# Nanobody design review: Sedimenticola glutaredoxin

The target is glutaredoxin from Sedimenticola.

Target sequence: MQIELFSSPGCGRCGETAALLEELVLDLDRADIHWRLVDVIEELDYAVALGVLATPAIAIGGRLVHTGAPGRRRLRELIEEAGDG

Starting nanobody, numbered sequentially along the chain: QVQLQESGGGLVQAGGSLRLSCAASGRTDDIYLMAWFRQTPGKEREFVAAIVWDDGKTLYADSVKGRLTISRGNAKNTVSLQMNVLKPDDTAVYYCAALAKEDENYMFYWGQGTQVTVSS

Here is the predicted structure of the unmutated complex.
Amino acid sequence: MQIELFSSPGCGRCGETAALLEELVLDLDRADIHWRLVDVIEELDYAVALGVLATPAIAIGGRLVHTGAPGRRRLRELIEEAGDG
Amino acid sequence: QVQLQESGGGLVQAGGSLRLSCAASGRTDDIYLMAWFRQTPGKEREFVAAIVWDDGKTLYADSVKGRLTISRGNAKNTVSLQMNVLKPDDTAVYYCAALAKEDENYMFYWGQGTQVTVSS
């Protein structure tokens, strides 16, 4: 499972979301979960192709699943829904 | 809020040139970059070019390098796309985009698009 957090320079909510995601992935402790931070400036075409309208935004498995900064419960739900159990 | 208005689209013969312009209005002080994308029916929007507002650095898609040039326009808060040696494959709706800071987030803003048609 590949999780991508779309971020931009100076985005405060992106930093908050990155910290939350790091904590959650550590808590889940699954070898099959990987995540990366995507700088929308460096990958502008990819961000637009996925339909990113704002940062932060989250894609799982190459599909955009959330726009904005989710809470911990919502982020866990998104990850669990993508894993199908 | 940022509002974008494109102009300069039209019909041109292959090998010809066209200059697109985009004017930004509203909260323009927080624009980080402006960009051009294009889209043909049934396909996803394709990146064309971008210019970073602070330092003027430019980025181009490989498919347009050497033929299309993004620059800041003469008027305040404008960008231009100079299009040379146009090919039928360049036919598309061209969209102006801006990435701007809003509170602690960044938002993409989009214009309405302008049609460019290149005939053989």
């Amino acid at each position: 499972m590949q999780i991508e957090l779309f971020s931009s320079p100076g985005c405060g909510r992106c930093g908050e979301t990155a910290a939350l995601l790091e904590e959650l992935v550590l808590d889940l402790d699954r070898a099959d979960i990987h995540w990366r931070l995507v700088d929308v400036i460096e990958e502008l075409d990819y961000a637009v192709a996925l339909g990113v309208l704002a940062t932060p935004a989250i894609a799982i498995g190459g599909r955009l699943v959330h726009t904005g900064a989710p809470g911990r419960r919502r982020l866990r739900e998104l990850i669990e829904e993508a894993g199908d159990g | 809020q940022v509002q974008l208005q494109e102009s300069g689209g039209g019909l041109v013969q292959a090998g010809g040139s066209l200059r697109l312009s985009c004017a930004a209005s509203g909260r323009t002080d927080d624009i980080y970059l402006m960009a051009w994308f294009r889209q043909t029916p049934g396909k996803e929007r394709e990146f064309v070019a971008a210019i970073v507002w602070d330092d003027g650095k430019t980025l181009y898609a490989d498919s347009v390098k050497g033929r299309l040039t993004i620059s800041r326009g003469n008027a305040k808060n404008t960008v231009s796309l100079q299009m040379n040696v146009l090919k039928p494959d360049d036919t598309a709706v061209y969209y102006c985009a801006a990435l701007a800071k809003e509170d602690e987030n960044y938002m993409f803003y989009w214009g309405q698009g302008t049609q460019v048609t290149v005939s053989s």

All structures and binding outcomes here are computed predictions, with no measurements behind them.

## 1. Lys57Arg and Tyr106Gly

In the starting nanobody, the first reference, CDR2 Lys57 has no stable contact. CDR3 Tyr106 lies against target Ser8, Pro9 and Cys11, hydrogen-bonds to the Pro9 backbone, and pairs its main chain with that of target Thr55. The outcome of the two substitutions is a predicted gain in binding, and this mutant becomes the reference.

Arg57 forms a salt bridge with target Glu42, while Gly106 keeps the main-chain pairing and adds hydrogen bonding to Thr55. Binder Tyr32 trades contact with target Ile41 for a hydrogen bond to the Pro9 backbone. The charge pair, a closer approach by CDR3, or both could account for the gain.

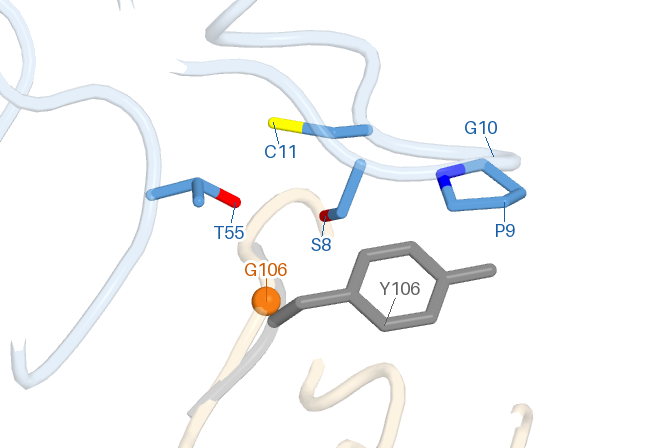
Tyr106Gly, with the old side chain in gray, the new residue in orange, and target Ser8 to Cys11 and Thr55 in blue. Here and below, any dashes link polar atoms that lie close in one sampled model; a bond that most other predictions lack is treated as absent in the text.

## 2. Tyr32Ile

Tyr32 in CDR1 rests on target Pro9 and hydrogen-bonds to its backbone. The effect of Tyr32Ile on predicted binding is favorable, and the substitution joins the reference.

Ile32 keeps the Pro9 contact without the hydrogen bond, and binder Phe108 loses contact with target Val48. A compact aliphatic side chain may suit the nonpolar proline ring well enough to make that bond dispensable.

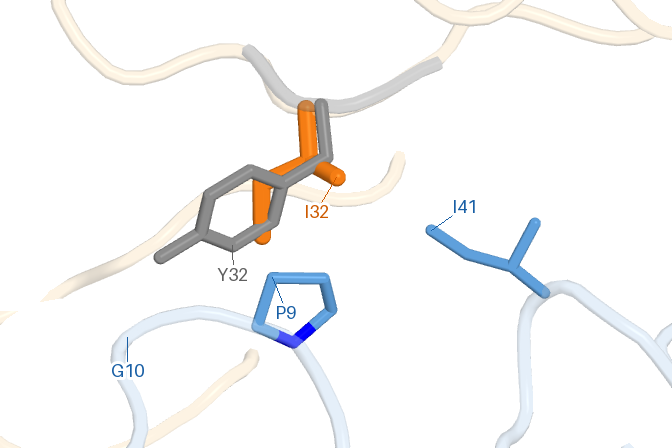
Tyr32Ile beside target Pro9, Gly10 and Ile41.

## 3. Glu104Gly

Glu104 in CDR3 sits against target Gly12 and Arg13, with main-chain hydrogen bonds to both. With Glu104Gly, modelled binding holds about level, and the reference is unchanged.

Gly104 gives up the packing and a further hydrogen bond to Gly12, but the main-chain bonds survive. The backbone probably does the useful work here.

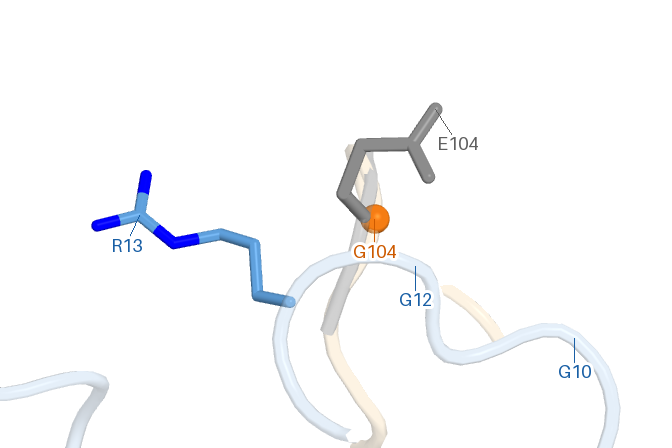
Glu104Gly with target Gly10, Gly12 and Arg13.

## 4. Leu33Tyr

Leu33 in CDR1 meets the hydrophobic target residues Ile41 and Leu44. For Leu33Tyr, the computed binding verdict is strongly unfavorable, so leucine stays.

Tyr33 reaches the same residues, but binder Phe108 loses its packing against target Val52, as does binder Glu104 against target Gly12. The larger ring may fit this patch only by displacing other parts of the interface.

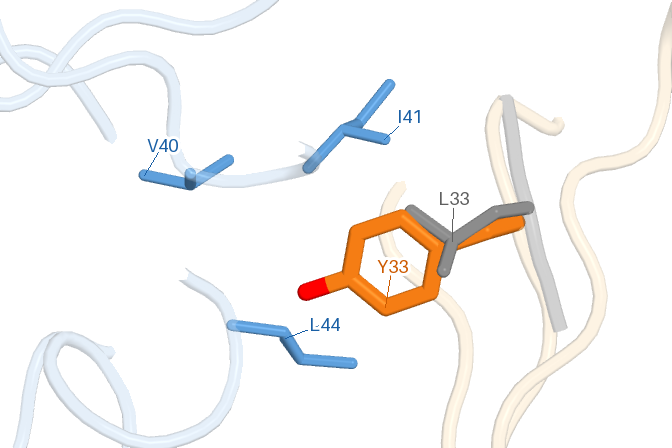
Leu33Tyr near target Val40, Ile41 and Leu44.

## 5. Ala50Thr and Gly106His

Ala50 in CDR2 grazes target Leu44, and binder Gly106 hydrogen-bonds to target Thr55 through its backbone. The outcome of this pair is a predicted loss of binding, and neither is kept.

Thr50 sits more firmly on Leu44. His106 hydrogen-bonds to target Ser8 and also contacts Gly10 and Cys11. Binder Glu104 gains a salt bridge with target Arg13 but loses its main-chain bond to Gly12, while binder Ile32 and Lys101 lose their packing against target Pro9 and Gly10, respectively. The histidine may push the binder off this target loop, although its effect cannot be separated from that of Thr50.

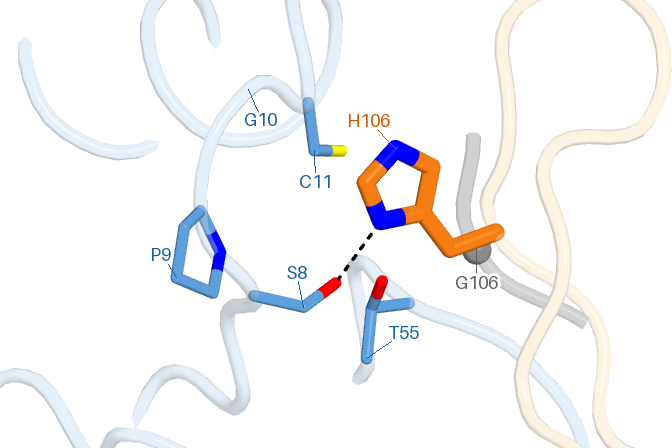
Gly106His with target Ser8 to Cys11 and Thr55.

## 6. Arg57Ile, Leu59Phe, Met107Thr and Phe108Tyr

In CDR2, Arg57 pairs with target Glu42 and Leu59 brushes target Ile41. In CDR3, Met107 covers target Ala54, while Phe108 sits among target Val40, Leu44, Val52 and Leu53 and bonds to the Leu53 backbone. The effect of the four substitutions on predicted binding is severely detrimental, and the reference stands.

The mutant cannot be placed reliably on the target, so there are no new contacts to interpret. Removing the salt bridge and bringing hydroxyl groups to a nonpolar surface are both plausible costs, but no single substitution can be blamed.

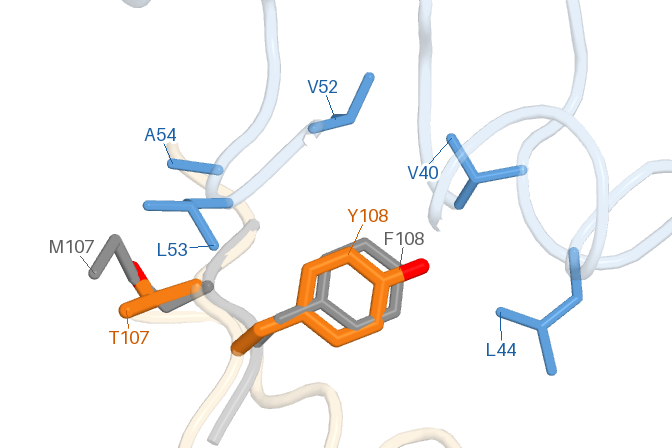
Phe108Tyr and Met107Thr with target Val40, Leu44, Val52, Leu53 and Ala54.

## 7. Lys101Glu and Gly106Phe

Lys101 in CDR3 leans on target Gly10, and binder Gly106 holds target Thr55 through its backbone. With these substitutions, modelled binding worsens sharply, and both are dropped.

Glu101 has no lasting contact. Phe106 lies against target Ser8, Gly10 and Cys11 and keeps only the main-chain pairing with Thr55. Binder Ile32 again leaves target Pro9, and binder Glu104 exchanges its packing and main-chain bond with target Gly12 for a salt bridge to Arg13. The resemblance to mutant 5 suggests crowding at position 106, though the charge reversal may contribute.

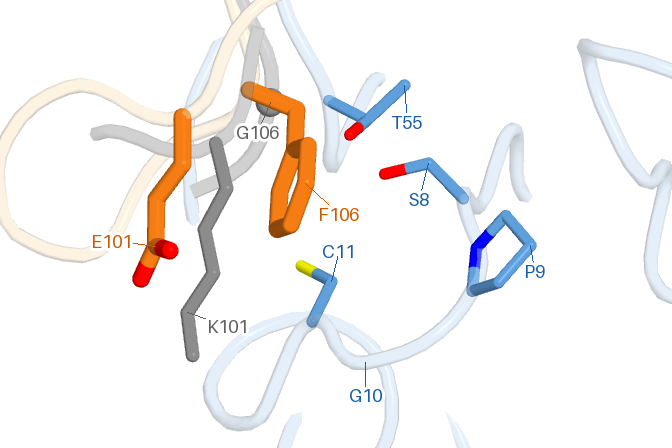
Gly106Phe and Lys101Glu beside target Ser8 to Cys11 and Thr55.

## 8. Gly106Trp and Met107Trp

In CDR3, Gly106 bonds to target Thr55 and Met107 rests on target Ala54. For the double tryptophan mutant, the predicted binding verdict is strongly unfavorable, and the reference is retained.

Trp107 still covers Ala54, and Trp106 contacts target Ser8, Gly10 and Cys11. The salt bridge from binder Glu104 to target Arg13 reappears, while contacts with target Pro9, Gly10 and Gly12 are lost as in mutant 5. Bulk at position 106 is again the likely problem, but Trp107 is not tested alone.

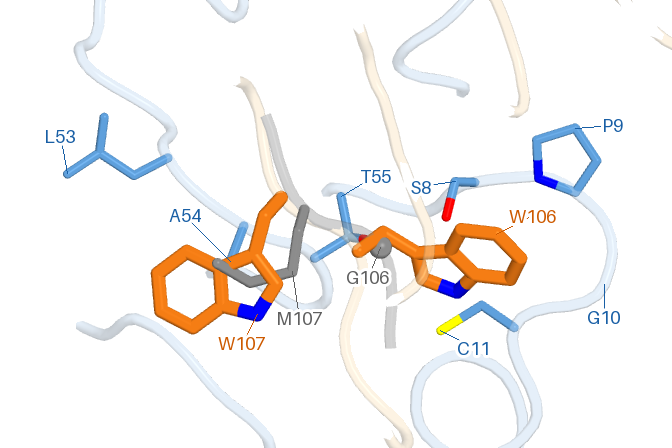
Gly106Trp and Met107Trp with target Ser8 to Cys11 and Leu53 to Thr55.

## 9. Leu33Glu

Binder Leu33 makes nonpolar contact with target Ile41 and Leu44. The outcome of Leu33Glu is a computed loss of binding, so it is not carried forward.

Glu33 keeps Ile41 but loses Leu44, and binder Val52 now also meets target Ile41. A carboxylate is probably costly to desolvate against this patch. Taken with the tyrosine result, this suggests a need for a medium-sized aliphatic side chain.

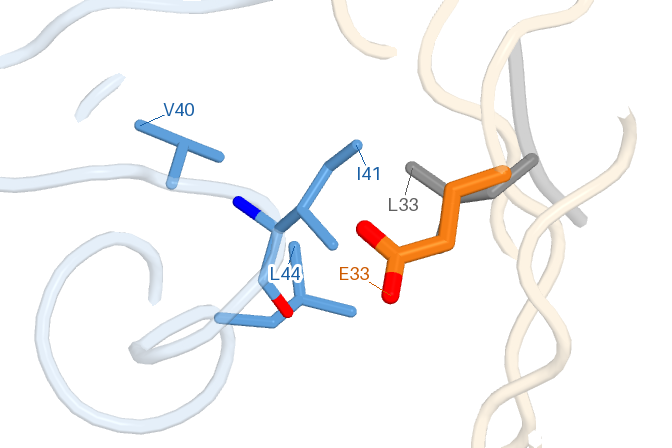
Leu33Glu near target Val40, Ile41 and Leu44.

## 10. Ala35Tyr and Phe108Val

Ala35 in CDR1 only skims target Leu44, whereas binder Phe108 contacts target Val40, Leu44, Val52 and Leu53. The effect of the pair on predicted binding is neutral, and the reference stays.

Val108 retains just Leu53, including the main-chain bond, and Tyr35 lightly touches target Val48 and Val52. Binder Phe37 loses target Leu44 and Val48, and binder Phe47 shifts from Leu44 to Val48. Binder Leu59 picks up Leu44, and binder Arg57 bonds to the backbone of target Ile41. This repacking may offset the loss of the phenyl ring, so valine alone is not shown to be tolerated.

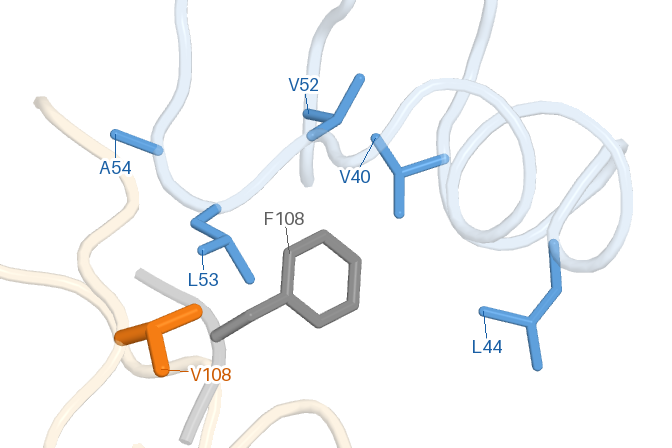
Phe108Val with target Val40, Leu44, Val52, Leu53 and Ala54.

## 11. Leu33Ala, Ala35Gly, Val52Leu and Leu99Phe

Binder Leu33 lies on target Ile41 and Leu44. The others make only glancing contact: CDR1 Ala35 with target Leu44, CDR2 Val52 with target Ile41, and CDR3 Leu99 with target Ser8 and Val40. With all four substituted, modelled binding worsens, and the mutant is set aside.

Phe99 reaches target Ser8, Val40, Ile41 and Thr55, binder Leu52 meets Ile41, and binder Phe108 gains target Val48. However, Ala33 scarcely reaches Ile41, Gly35 has no stable contact, and binder Ile32 leaves target Pro9. The added packing may fail to replace what CDR1 loses, though the individual effects are unresolved.

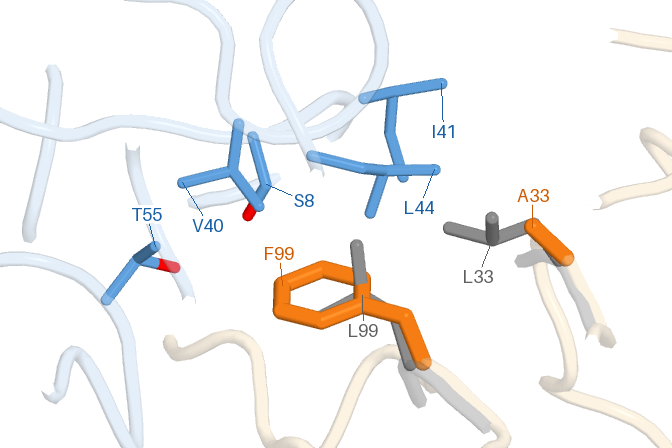
Leu99Phe and Leu33Ala among target Ser8, Val40, Ile41, Leu44 and Thr55.

## 12. Gly106Leu

Binder Gly106 engages target Thr55 entirely through backbone hydrogen bonds. For Gly106Leu, the computed binding verdict is strongly unfavorable, and glycine remains.

No dependable bound arrangement emerges, so contacts cannot explain the result. This mutant does isolate position 106, however, and supports the inference that a bulky side chain has too little room there.

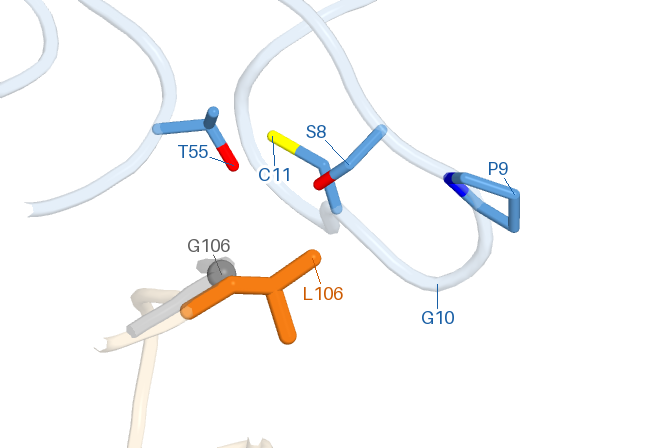
Gly106Leu beside target Ser8 to Cys11 and Thr55.

## 13. Ala50Ser, Arg57Thr, Asn105Tyr and Gly106Gln

In CDR2, Ala50 grazes target Leu44 and Arg57 pairs with target Glu42. In CDR3, Asn105 brushes target Cys11, Arg13, Thr55 and Pro56, and Gly106 bonds to Thr55. The outcome of these substitutions is a large predicted loss of binding, and none is kept.

Ser50 remains marginal and Thr57 loses the salt bridge. Tyr105 lies against target Arg13, Pro56 and Gly68, while Gln106 touches target Cys11 and hydrogen-bonds to Ser8 and the Pro9 backbone. Binder Ile32, Lys101 and Glu104 change contacts as in mutant 5. Even a polar side chain at position 106 appears to unsettle the loop, though the missing Glu42 pairing may also matter.

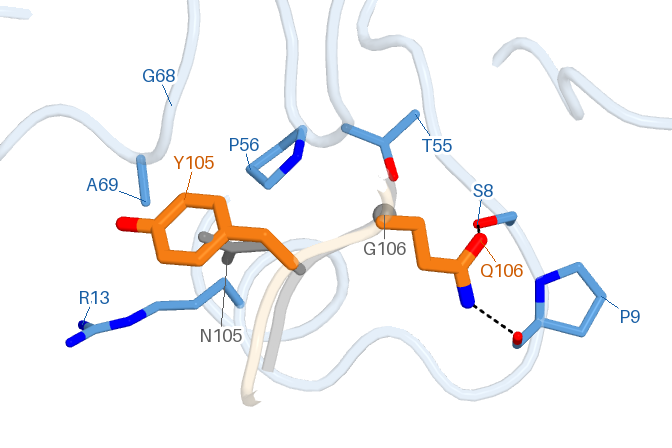
Gly106Gln and Asn105Tyr with target Ser8, Pro9, Arg13, Thr55, Pro56 and Gly68.

## 14. Asp30Ser, Trp53Ile, Glu104Gly and Asn105Gly

CDR1 Asp30 and CDR2 Trp53 have no stable target contact. Binder Glu104 engages target Gly12 and Arg13, and binder Asn105 skims target Cys11, Arg13, Thr55 and Pro56. The effect of the four substitutions on predicted binding is favorable, and this mutant becomes the reference.

Ser30 and Ile53 likewise make no lasting contact. Gly104 keeps the main-chain bonds, and Gly105 lightly touches target Ser8, Cys11 and Thr55. These contacts do not explain the gain. Adjacent glycines may let CDR3 settle with less strain, but Glu104Gly alone is neutral in mutant 3 and the other substitutions are not isolated.

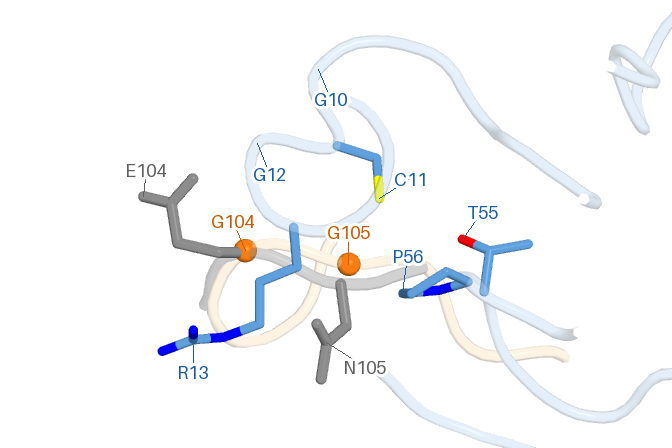
Glu104Gly and Asn105Gly near target Gly10 to Arg13, Thr55 and Pro56.

## 15. Asp54Ser and Lys101Glu

Asp54 in CDR2 has no persistent contact, and binder Lys101 rests against target Gly10. With this pair, modelled binding holds, and the reference is unchanged.

Ser54 also lacks a stable contact, Glu101 only grazes Gly10, and binder Phe108 loses target Val40. The lysine's charge seems unimportant, which points toward Gly106Phe as the main cost in mutant 7, although the backgrounds differ.

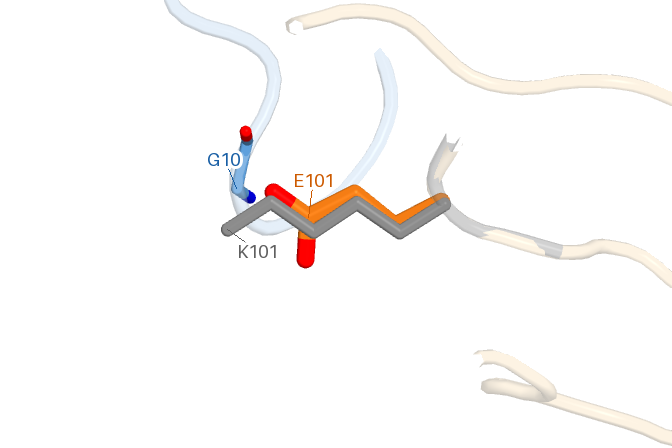
Lys101Glu beside target Gly10.

## 16. Met34Arg and Asp103Gly

Met34 in CDR1 makes no stable contact, and Asp103 in CDR3 just reaches target Arg13. For these substitutions, the predicted binding verdict is neutral, and neither is adopted.

Arg34 gains no contact and Gly103 still only brushes Arg13, so both positions probably contribute little directly to the interface.

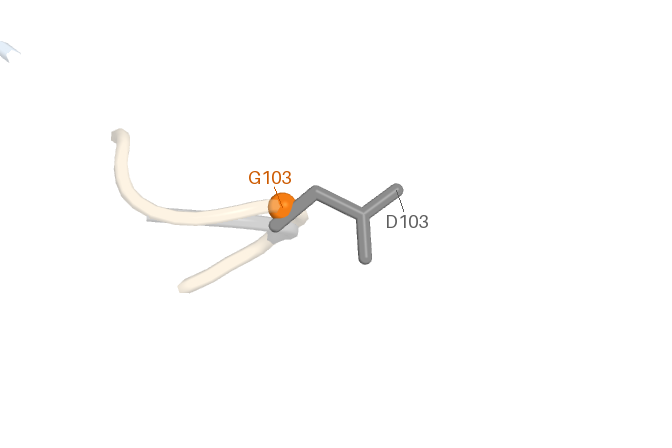
Asp103Gly, with no target residue close enough to be drawn.

## What the predictions favor

The best design overall is mutant 14, which carries Asp30Ser, Tyr32Ile, Trp53Ile, Lys57Arg, Glu104Gly, Asn105Gly and Tyr106Gly. Its interface is modelled with confidence, and its predicted binding is far better than that of the starting nanobody.

Final sequence: QVQLQESGGGLVQAGGSLRLSCAASGRTDSIILMAWFRQTPGKEREFVAAIVIDDGRTLYADSVKGRLTISRGNAKNTVSLQMNVLKPDDTAVYYCAALAKEDGGGMFYWGQGTQVTVSS

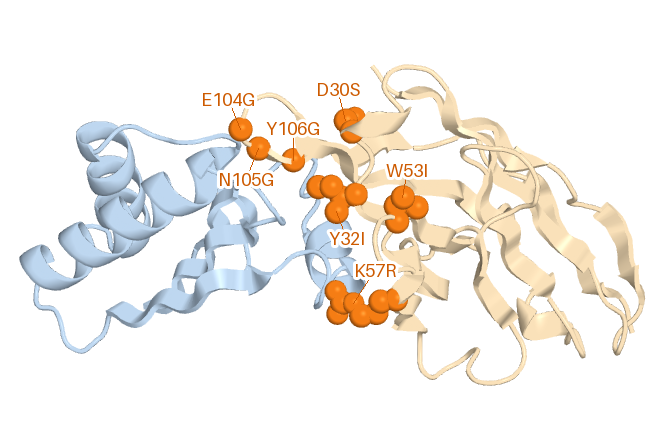
The final complex, with the target in pale blue, the binder in pale orange, and side chains that differ from the start as orange spheres.

The predictions favor a CDR3 that binds through its main chain, with position 104 bonded to target Gly12 and Arg13, 106 to target Thr55, and 108 to target Leu53. Glycine suits positions 104 to 106, with the clearest evidence at 106.

They also favor nonpolar cover for the target's hydrophobic surface. Binder Ile32 sits on target Pro9, binder Leu33 on target Ile41 and Leu44, binder Met107 on target Ala54, and binder Phe108 among target Val40, Leu44, Val52 and Leu53. The framework aromatics Phe37, Phe47 and Trp110 cover the target helix around Leu44, Asp45 and Val48. Binder Arg57 supplies a positive partner for target Glu42, although its benefit is never isolated.

The predictions argue against tyrosine or glutamate at binder position 33 and, above all, against bulk at 106, where new contacts repeatedly come at the expense of the binder's existing hold on the target from Pro9 to Gly12.